Interviewer: The target is FliT from Pantoea: MSHPLALLKEYQELLTLSNAMLENARQGQWEALLSCESTYVSSVERVARDNDAGVLSALQRAQIRPVLEQILNNETTLKTLLGERMQELRSLVTTSTQQQNIMTSYGNMAGNILYPKEQ

The starting binder is a nanobody: QVQLVESGGGLVQPGGSLRLSCAASGFTFGSYYMTWVRQAPGKGPEWIATIAFFDVTQYADSTKGRFTISRDNAKNTLYLQMTSLKPEDTALYYCARLLSLLYIGRGFAYRGPGTQVTVSS

Backbone model:
């Protein structure tokens, strides 16, 4: 069962991770960025589950809101940088399986809708 | 089961306005980011806007200032108010449920079949 203080800490941890990912992208450390994928996905899933828990007070919402705003800003910037990287990779003439796997990973991380899911 | 159904599309003249709706069911609507994406013929999908928890919003530069995303959690409905429409806004518009702006693929996103918006004289 989630505690309201624990939820704020979870959002702060997600922000820290998104900052690190953004720094990797800015420095051209693309392999390091891609290696963060499973950790970031797990953290987002945890935040989503815990966000369903309990009623938050107005004070708690006010504390989380600026953290969420910064996470969204980081994700938006990351989408742009990943999109530019995908464009760069597409300009290479190649059909290798490794290249295709890299492009899929970038697309997933960039937030593009590459593969609609059946449900 | 998760369902998203868009409506409100149609033919509209340049400079016109249109309001799209997305009816959601099968999940806790307020627990996810809700997003509008469009796809013009022969082009890849283009992110338009997202509304996250606490109604925090983000917009793509191409639609910022002309489009407004909103939602009514009591009605499980997402909206996109579009104004000052241009021919380049012609596309299939669909809503998506996301866990984050960064991850749409890999089983974390659902989308509806879309509603067509055509901006033409």
């Amino acid at each position: 069962m989630s505690h309201p203080l624990a939820l704020l800490k979870e959002y702060q941890e997600l922000l820290t991770l998104s900052n690190a990912m953004l720094e990797n992208a800015r420095q051209g450390q693309w392999e390091a960025l891609l290696s963060c994928e499973s950790t970031y996905v797990s953290s987002v899933e945890r935040v989503a589950r815990d966000n369903d828990a309990g009623v938050l007070s107005a004070l708690q919402r006010a504390q989380i809101r600026p953290v969420l705003e910064q996470i969204l800003n980081n994700e938006t910037t990351l989408k742009t940088l990943l999109g530019e990287r995908m464009q760069e990779l597409r300009s290479l003439v190649t059909t290798s399986t490794q290249q295709q796997n890299i492009m899929t990973s970038y697309g997933n991380m960039a937030g593009n809708i590459l593969y609609p899911k059946e449900q | 089961q998760v369902q998203l159904v868009e409506s409100g599309g149609g033919l509209v003249q340049p400079g016109g306005s249109l309001r799209l709706s997305c009816a959601a069911s099968g999940f806790t609507f307020g627990s996810y980011y809700m997003t509008w994406v469009r796809q013009a013929p022969g082009k890849g999908p283009e992110w338009i806007a997202t509304i996250a928890f606490f109604d925090v919003t983000q917009y793509a530069d191409s639609t910022k200032g002309r489009f407004t995303i909103s939602r009514d959690n009591a009605k499980n409905t997402l909206y996109l108010q579009m104004t000052s429409l241009k021919p380049e806004d012609t596309a299939l518009y669909y809503c998506a449920r996301l866990l984050s702006l960064l991850y749409i693929g890999r089983g974390f996103a659902y989308r509806g079949p879309g509603t067509q918006v055509t901006v033409s004289s």

How does it sit?

Designer: Mainly with CDR2 and CDR3 against FliT's helices. Every structure and binding outcome here is a computational estimate, not a measurement. Numbering runs sequentially along each chain, without an antibody scheme.

In CDR2, Phe53, Phe54 and Val56 cover a largely hydrophobic patch around FliT's Leu68 and Leu72, while Gln58 hydrogen-bonds to FliT's Asn73. In CDR3, Leu101 and Leu102 lie against FliT's Glu75, Tyr103 meets FliT's Tyr40, and Arg106 forms a salt bridge with FliT's Glu37.

Interviewer: Does V56Q with L102F leave binding unchanged?

Designer: No, predicted binding drops sharply. Val56 originally rests on FliT's Leu68 and Leu72, and Leu102 on FliT's Tyr40, Leu78 and Met109. The variant has no reliable placement, so added polarity and crowding are only possible causes.

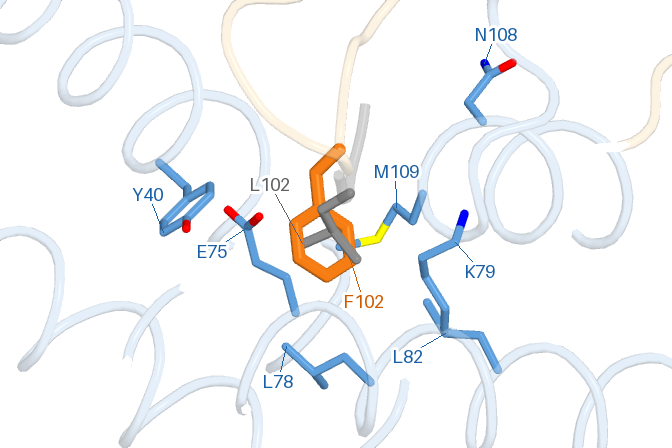
L102F near FliT's Tyr40, Leu78 and Met109, with the old side chain gray, the new one orange and target residues blue. Only one of the repeated predictions is pictured each time, with dashes for its possible hydrogen bonds; only those that persist from model to model count as bonds in the text.

Interviewer: Would F54D with R106Y hurt how the binder sticks?

Designer: Yes, it's predicted to hurt badly, leaving no convincing binding mode. Aspartate puts a charge where phenylalanine covers FliT's Leu56, Ile64 and Leu68, and tyrosine cannot keep the salt bridge to FliT's Glu37. Either could be costly.

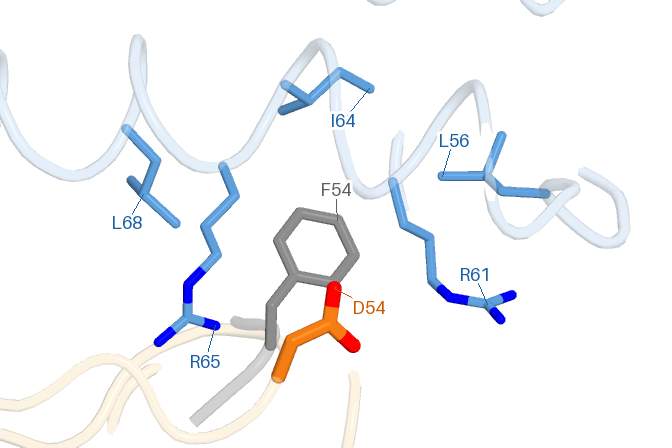
F54D laid onto the earlier pose, among FliT's Leu56, Ile64 and Leu68.

Interviewer: Does L101Y with L102V make a better binder?

Designer: No, a much worse one in the prediction, with an uncertain position. The leucines span FliT's Leu72, Glu75 and Tyr40, a surface that a bulky ring beside a short, branched side chain may fit poorly.

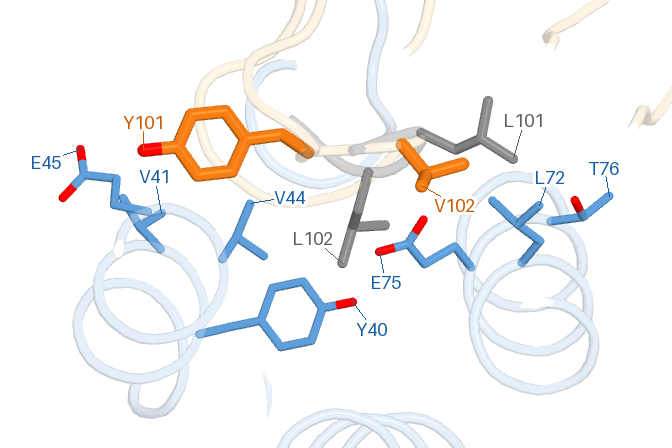
L101Y and L102V laid onto the earlier pose, near FliT's Tyr40, Leu72 and Glu75.

Interviewer: Rate Y33M with L102V: helps, hurts, or neutral?

Designer: Hurts, as modelled. Valine keeps FliT's Tyr40 and Glu75 but loses its Leu78 and Met109, suggesting insufficient reach. Methionine gives up tyrosine's contact with FliT's Leu72, and the binder's Leu101 also loses that partner.

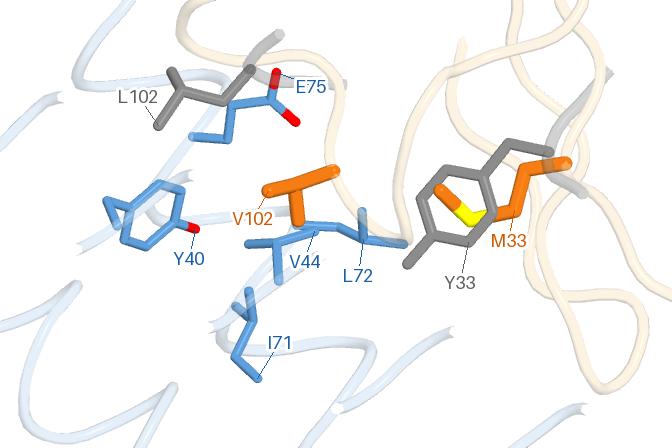
L102V and Y33M near FliT's Tyr40, Leu72 and Glu75, with the old binder laid onto the new pose.

Interviewer: Should I expect L102S with I104T to boost binding?

Designer: No, expect a steep decline. Smaller, polar side chains replace those touching FliT's Leu78 and Gly111. Lost hydrophobic burial is plausible, but the modelled complex is too uncertain to show it.

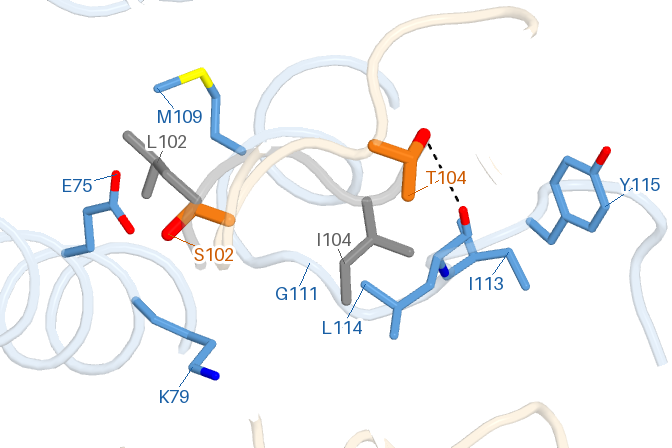
L102S and I104T near FliT's Glu75, Met109 and Gly111.

Interviewer: I'm curious whether Y33I with Q58T holds FliT more firmly.

Designer: No, less firmly, by prediction. Both original side chains lean on FliT's Leu72. Isoleucine only grazes it, while the short threonine loses both that contact and the hydrogen bond to FliT's Asn73. The binder's Phe53 also leaves FliT's Tyr11.

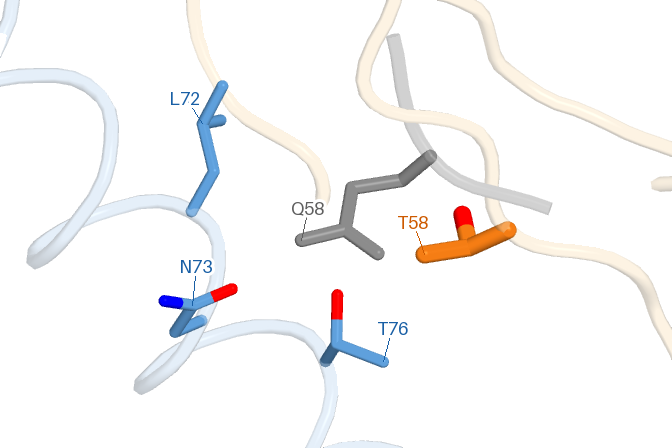
Q58T beside FliT's Leu72, Asn73 and Thr76.

Interviewer: Does L101T with R106T leave binding unchanged?

Designer: No, computed binding goes down. Thr101 keeps the backbone hydrogen bond to FliT's Glu75 and adds a side-chain bond, but loses leucine's packing against FliT's Leu72. Thr106 forfeits the salt bridge. The new bond apparently cannot offset these losses.

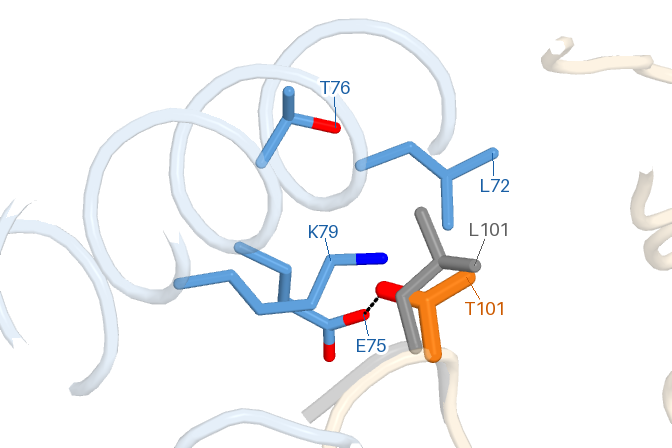
L101T beside FliT's Leu72 and Glu75.

Interviewer: Would S100N with L102Y hurt binding?

Designer: Yes, it's predicted to hurt. The original serine touches FliT's Val44, and the leucine lies between FliT's Tyr40 and Leu78. Larger replacements might crowd that area, though no dependable arrangement emerges to confirm it.

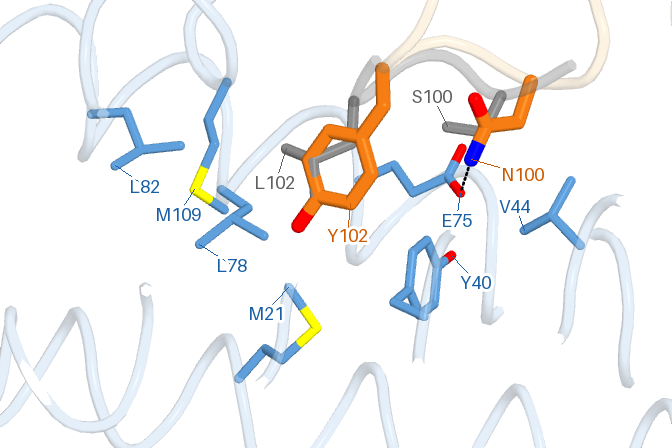
S100N and L102Y near FliT's Tyr40, Val44 and Leu78.

Interviewer: Does V56I with Y103F make a better binder?

Designer: Yes, it's predicted to, and both enter the working design. Ile56 offers more hydrocarbon to valine's partners, including FliT's Leu68 and Leu72. Phe103, lacking the hydroxyl, trades FliT's Asn108 for Met21 and makes a backbone-to-backbone hydrogen bond with FliT's Met109. The binder's Leu101 gains a backbone bond to FliT's Lys79. Better nonpolar fit may explain the gain, but neither substitution is isolated.

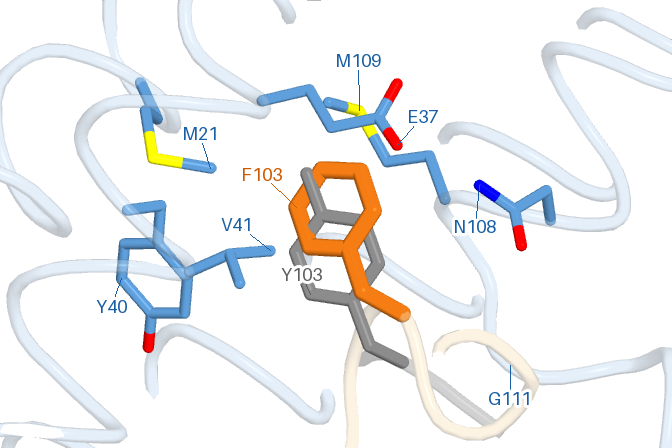
Y103F among FliT's Met21, Tyr40 and Met109.

Interviewer: Rate I56K with G105M: helps, hurts, or neutral?

Designer: Hurts greatly, in the prediction. Of isoleucine's partners, lysine retains only FliT's Leu72. Methionine reaches FliT's Tyr106 and Met109 where glycine offers little contact, but the binder shifts, and its Phe54 loses FliT's Leu56 and Ile64. The new contacts seem a poor exchange for CDR2's packing.

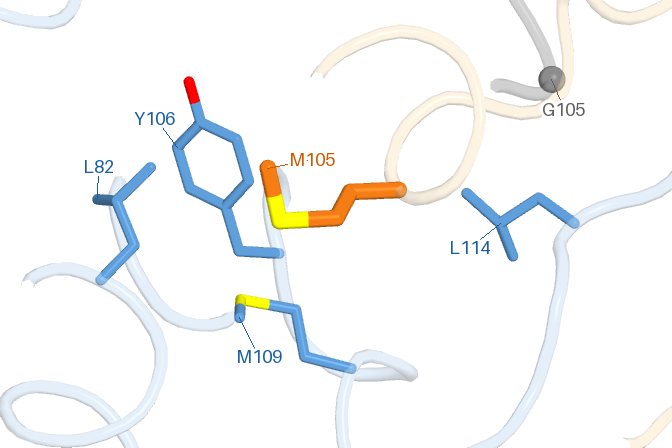
G105M near FliT's Tyr106 and Met109, with the old binder laid onto the new pose.

Interviewer: Should I expect L99M with F103R to boost binding?

Designer: No, expect a decline. Binder position 99 switches from FliT's Ala48 to Glu45. Arginine meets FliT's Asn108 and Tyr115, abandoning phenylalanine's backbone bond and its site around FliT's Met21 and Tyr40, which may suit a charged group less well.

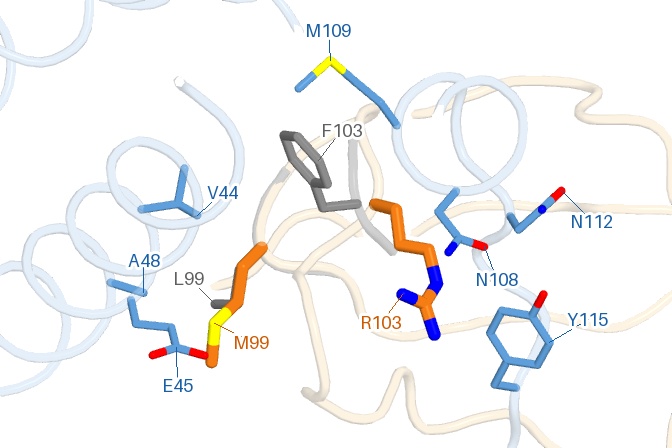
L99M and F103R near FliT's Glu45, Asn108 and Tyr115.

Interviewer: Does Y32A with Y110F hold FliT more firmly than the working design?

Designer: No, far less firmly, as modelled. Neither tyrosine has a stable target contact, and phenylalanine even gains FliT's Lys117, so local contacts don't explain it. The binder's Phe53 and Phe54 lose packing, hinting at an indirect effect on loop shape.

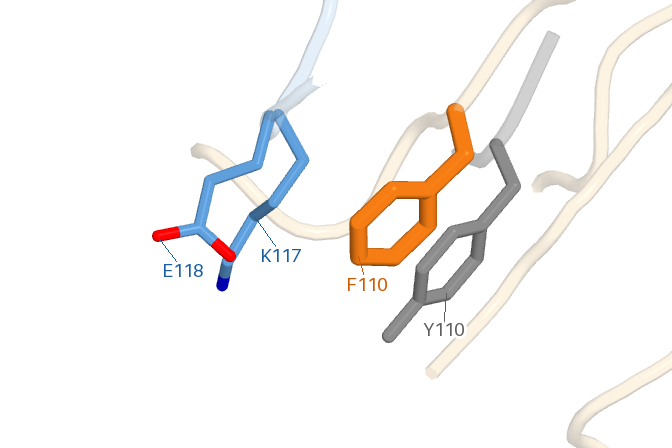
Y110F beside FliT's Lys117 and Glu118.

Interviewer: Does F53L with S100M leave binding unchanged?

Designer: No, predicted binding falls. Leucine keeps FliT's Leu68 but misses its Tyr11 and Asn51, which the ring reaches. Methionine still touches FliT's Val44, but lacks the hydrogen bond that serine makes to FliT's Glu75 in the working design.

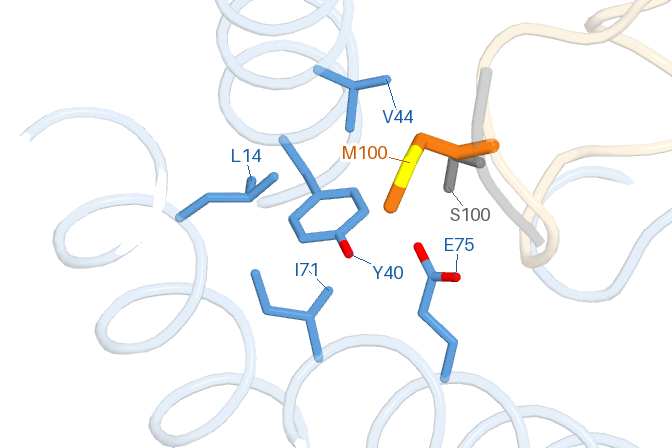
S100M near FliT's Tyr40, Val44 and Glu75.

Interviewer: Would F54Q with I56N hurt how the binder sticks?

Designer: Yes, a large loss is predicted. Gln54 lies against FliT's Arg65 and Glu69, away from its Leu56, Ile64 and Leu68, and Asn56 merely brushes FliT's Leu72. Polar amides probably cover this greasy patch poorly.

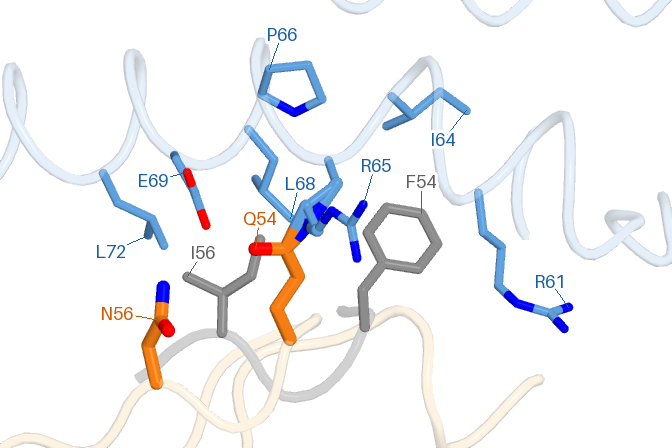
F54Q and I56N near FliT's Arg65, Leu68 and Leu72.

Interviewer: Does T28N with Y110I make a better binder?

Designer: No, predicted binding is about the same, so neither is kept. Asparagine turns a marginal contact with FliT's Asp52 into a hydrogen bond, perhaps worth little in competition with water. Binder position 110 has no lasting contact either way.

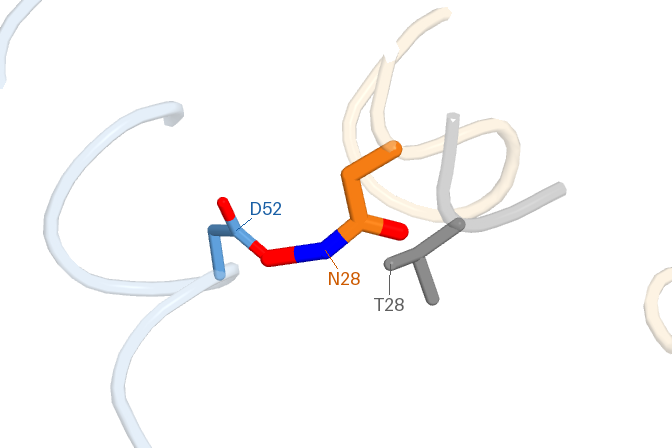
T28N beside FliT's Asp52.

Interviewer: Rate Y33I with Q58Y: helps, hurts, or neutral?

Designer: Hurts severely, by prediction. Both replacements still touch FliT's Leu72, and tyrosine adds FliT's Thr76, but the hydrogen bond to FliT's Asn73 disappears. The binder's Ala52, Phe53 and Phe54 all lose contacts, suggesting that CDR2 sits less snugly.

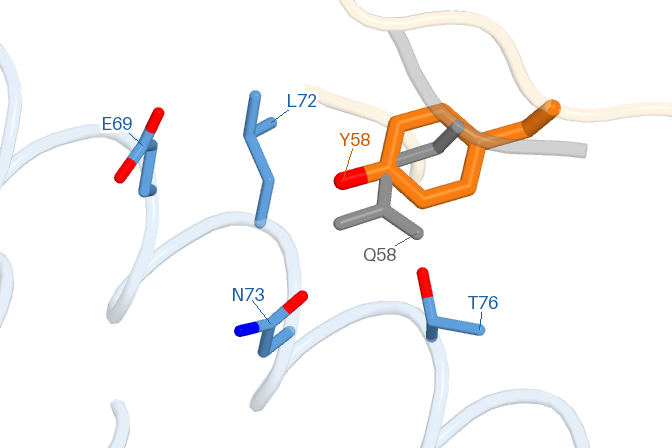
Q58Y beside FliT's Leu72, Asn73 and Thr76.

Interviewer: Should I expect F54L with L99N to boost binding?

Designer: Yes, a boost is predicted, and both join the working design. Leu54 gives up FliT's Leu56 and Leu68 but keeps its Arg61, Ile64 and Arg65, backbone bond included. Binder position 99 moves from FliT's Ala48 to Val44. In CDR1, Thr28 and the Ser31 backbone gain hydrogen bonds to FliT's Asp52 and Asn51, respectively. The binder may settle better overall, though neither substitution alone can be credited.

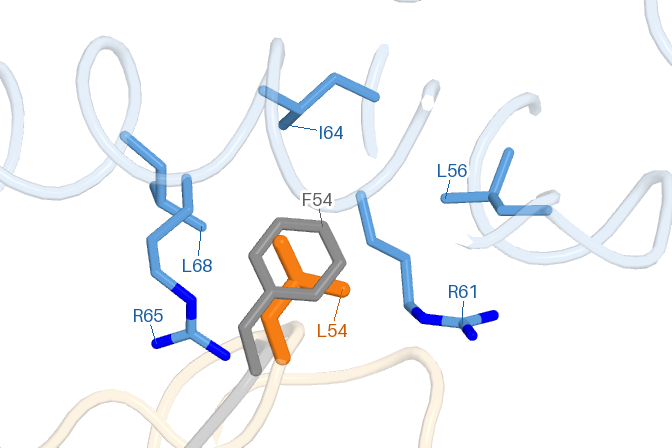
F54L among FliT's Arg61, Ile64 and Arg65.

Interviewer: I'm curious whether F103S with A109D leaves FliT bound more firmly.

Designer: No, less firmly, as computed. In this working design, both original residues only skim the target. Serine has no persistent contact, and aspartate hardly reaches FliT's Pro116. The cost may be indirect: the binder's Pro45 loses FliT's Asn112, and the binder's Leu101 loses its bond to FliT's Lys79.

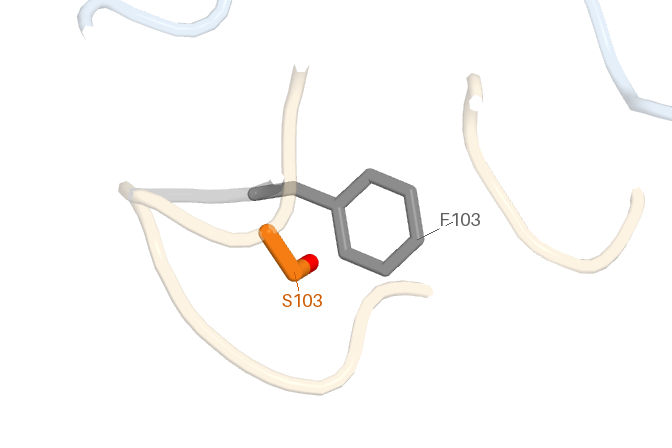
F103S, with no FliT residue close enough to draw.

Interviewer: Which design is best overall?

Designer: The one carrying F54L, V56I, L99N and Y103F. It is predicted to bind far better than the start, with moderate confidence in its interface. Its sequence is: QVQLVESGGGLVQPGGSLRLSCAASGFTFGSYYMTWVRQAPGKGPEWIATIAFLDITQYADSTKGRFTISRDNAKNTLYLQMTSLKPEDTALYYCARLNSLLFIGRGFAYRGPGTQVTVSS

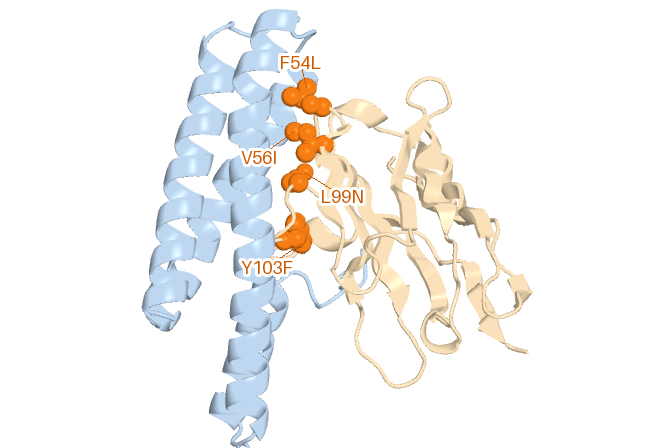
The final complex, with FliT pale blue, the binder pale orange and the substituted side chains as orange spheres.

Interviewer: What does FliT want from a binder?

Designer: The predictions favor a hydrophobic CDR2 over FliT's Ile64, Leu68 and Leu72, supplied by the binder's Phe53, Leu54 and Ile56. Beside them, they favor keeping Tyr33 and Gln58, with its bond to FliT's Asn73. In CDR3, they favor Leu101 and Leu102 around FliT's Glu75, modestly sized polar residues at 99 and 100 against FliT's Val44, and phenylalanine at 103, despite its faint final contacts.

They disfavor polar or charged side chains at binder positions 54 and 56, and smaller or aromatic replacements for Leu102. Because the substitutions come in pairs, each preference is an inference. The recurring caution is against gaining a hydrogen bond or peripheral contact at the expense of the central hydrophobic packing.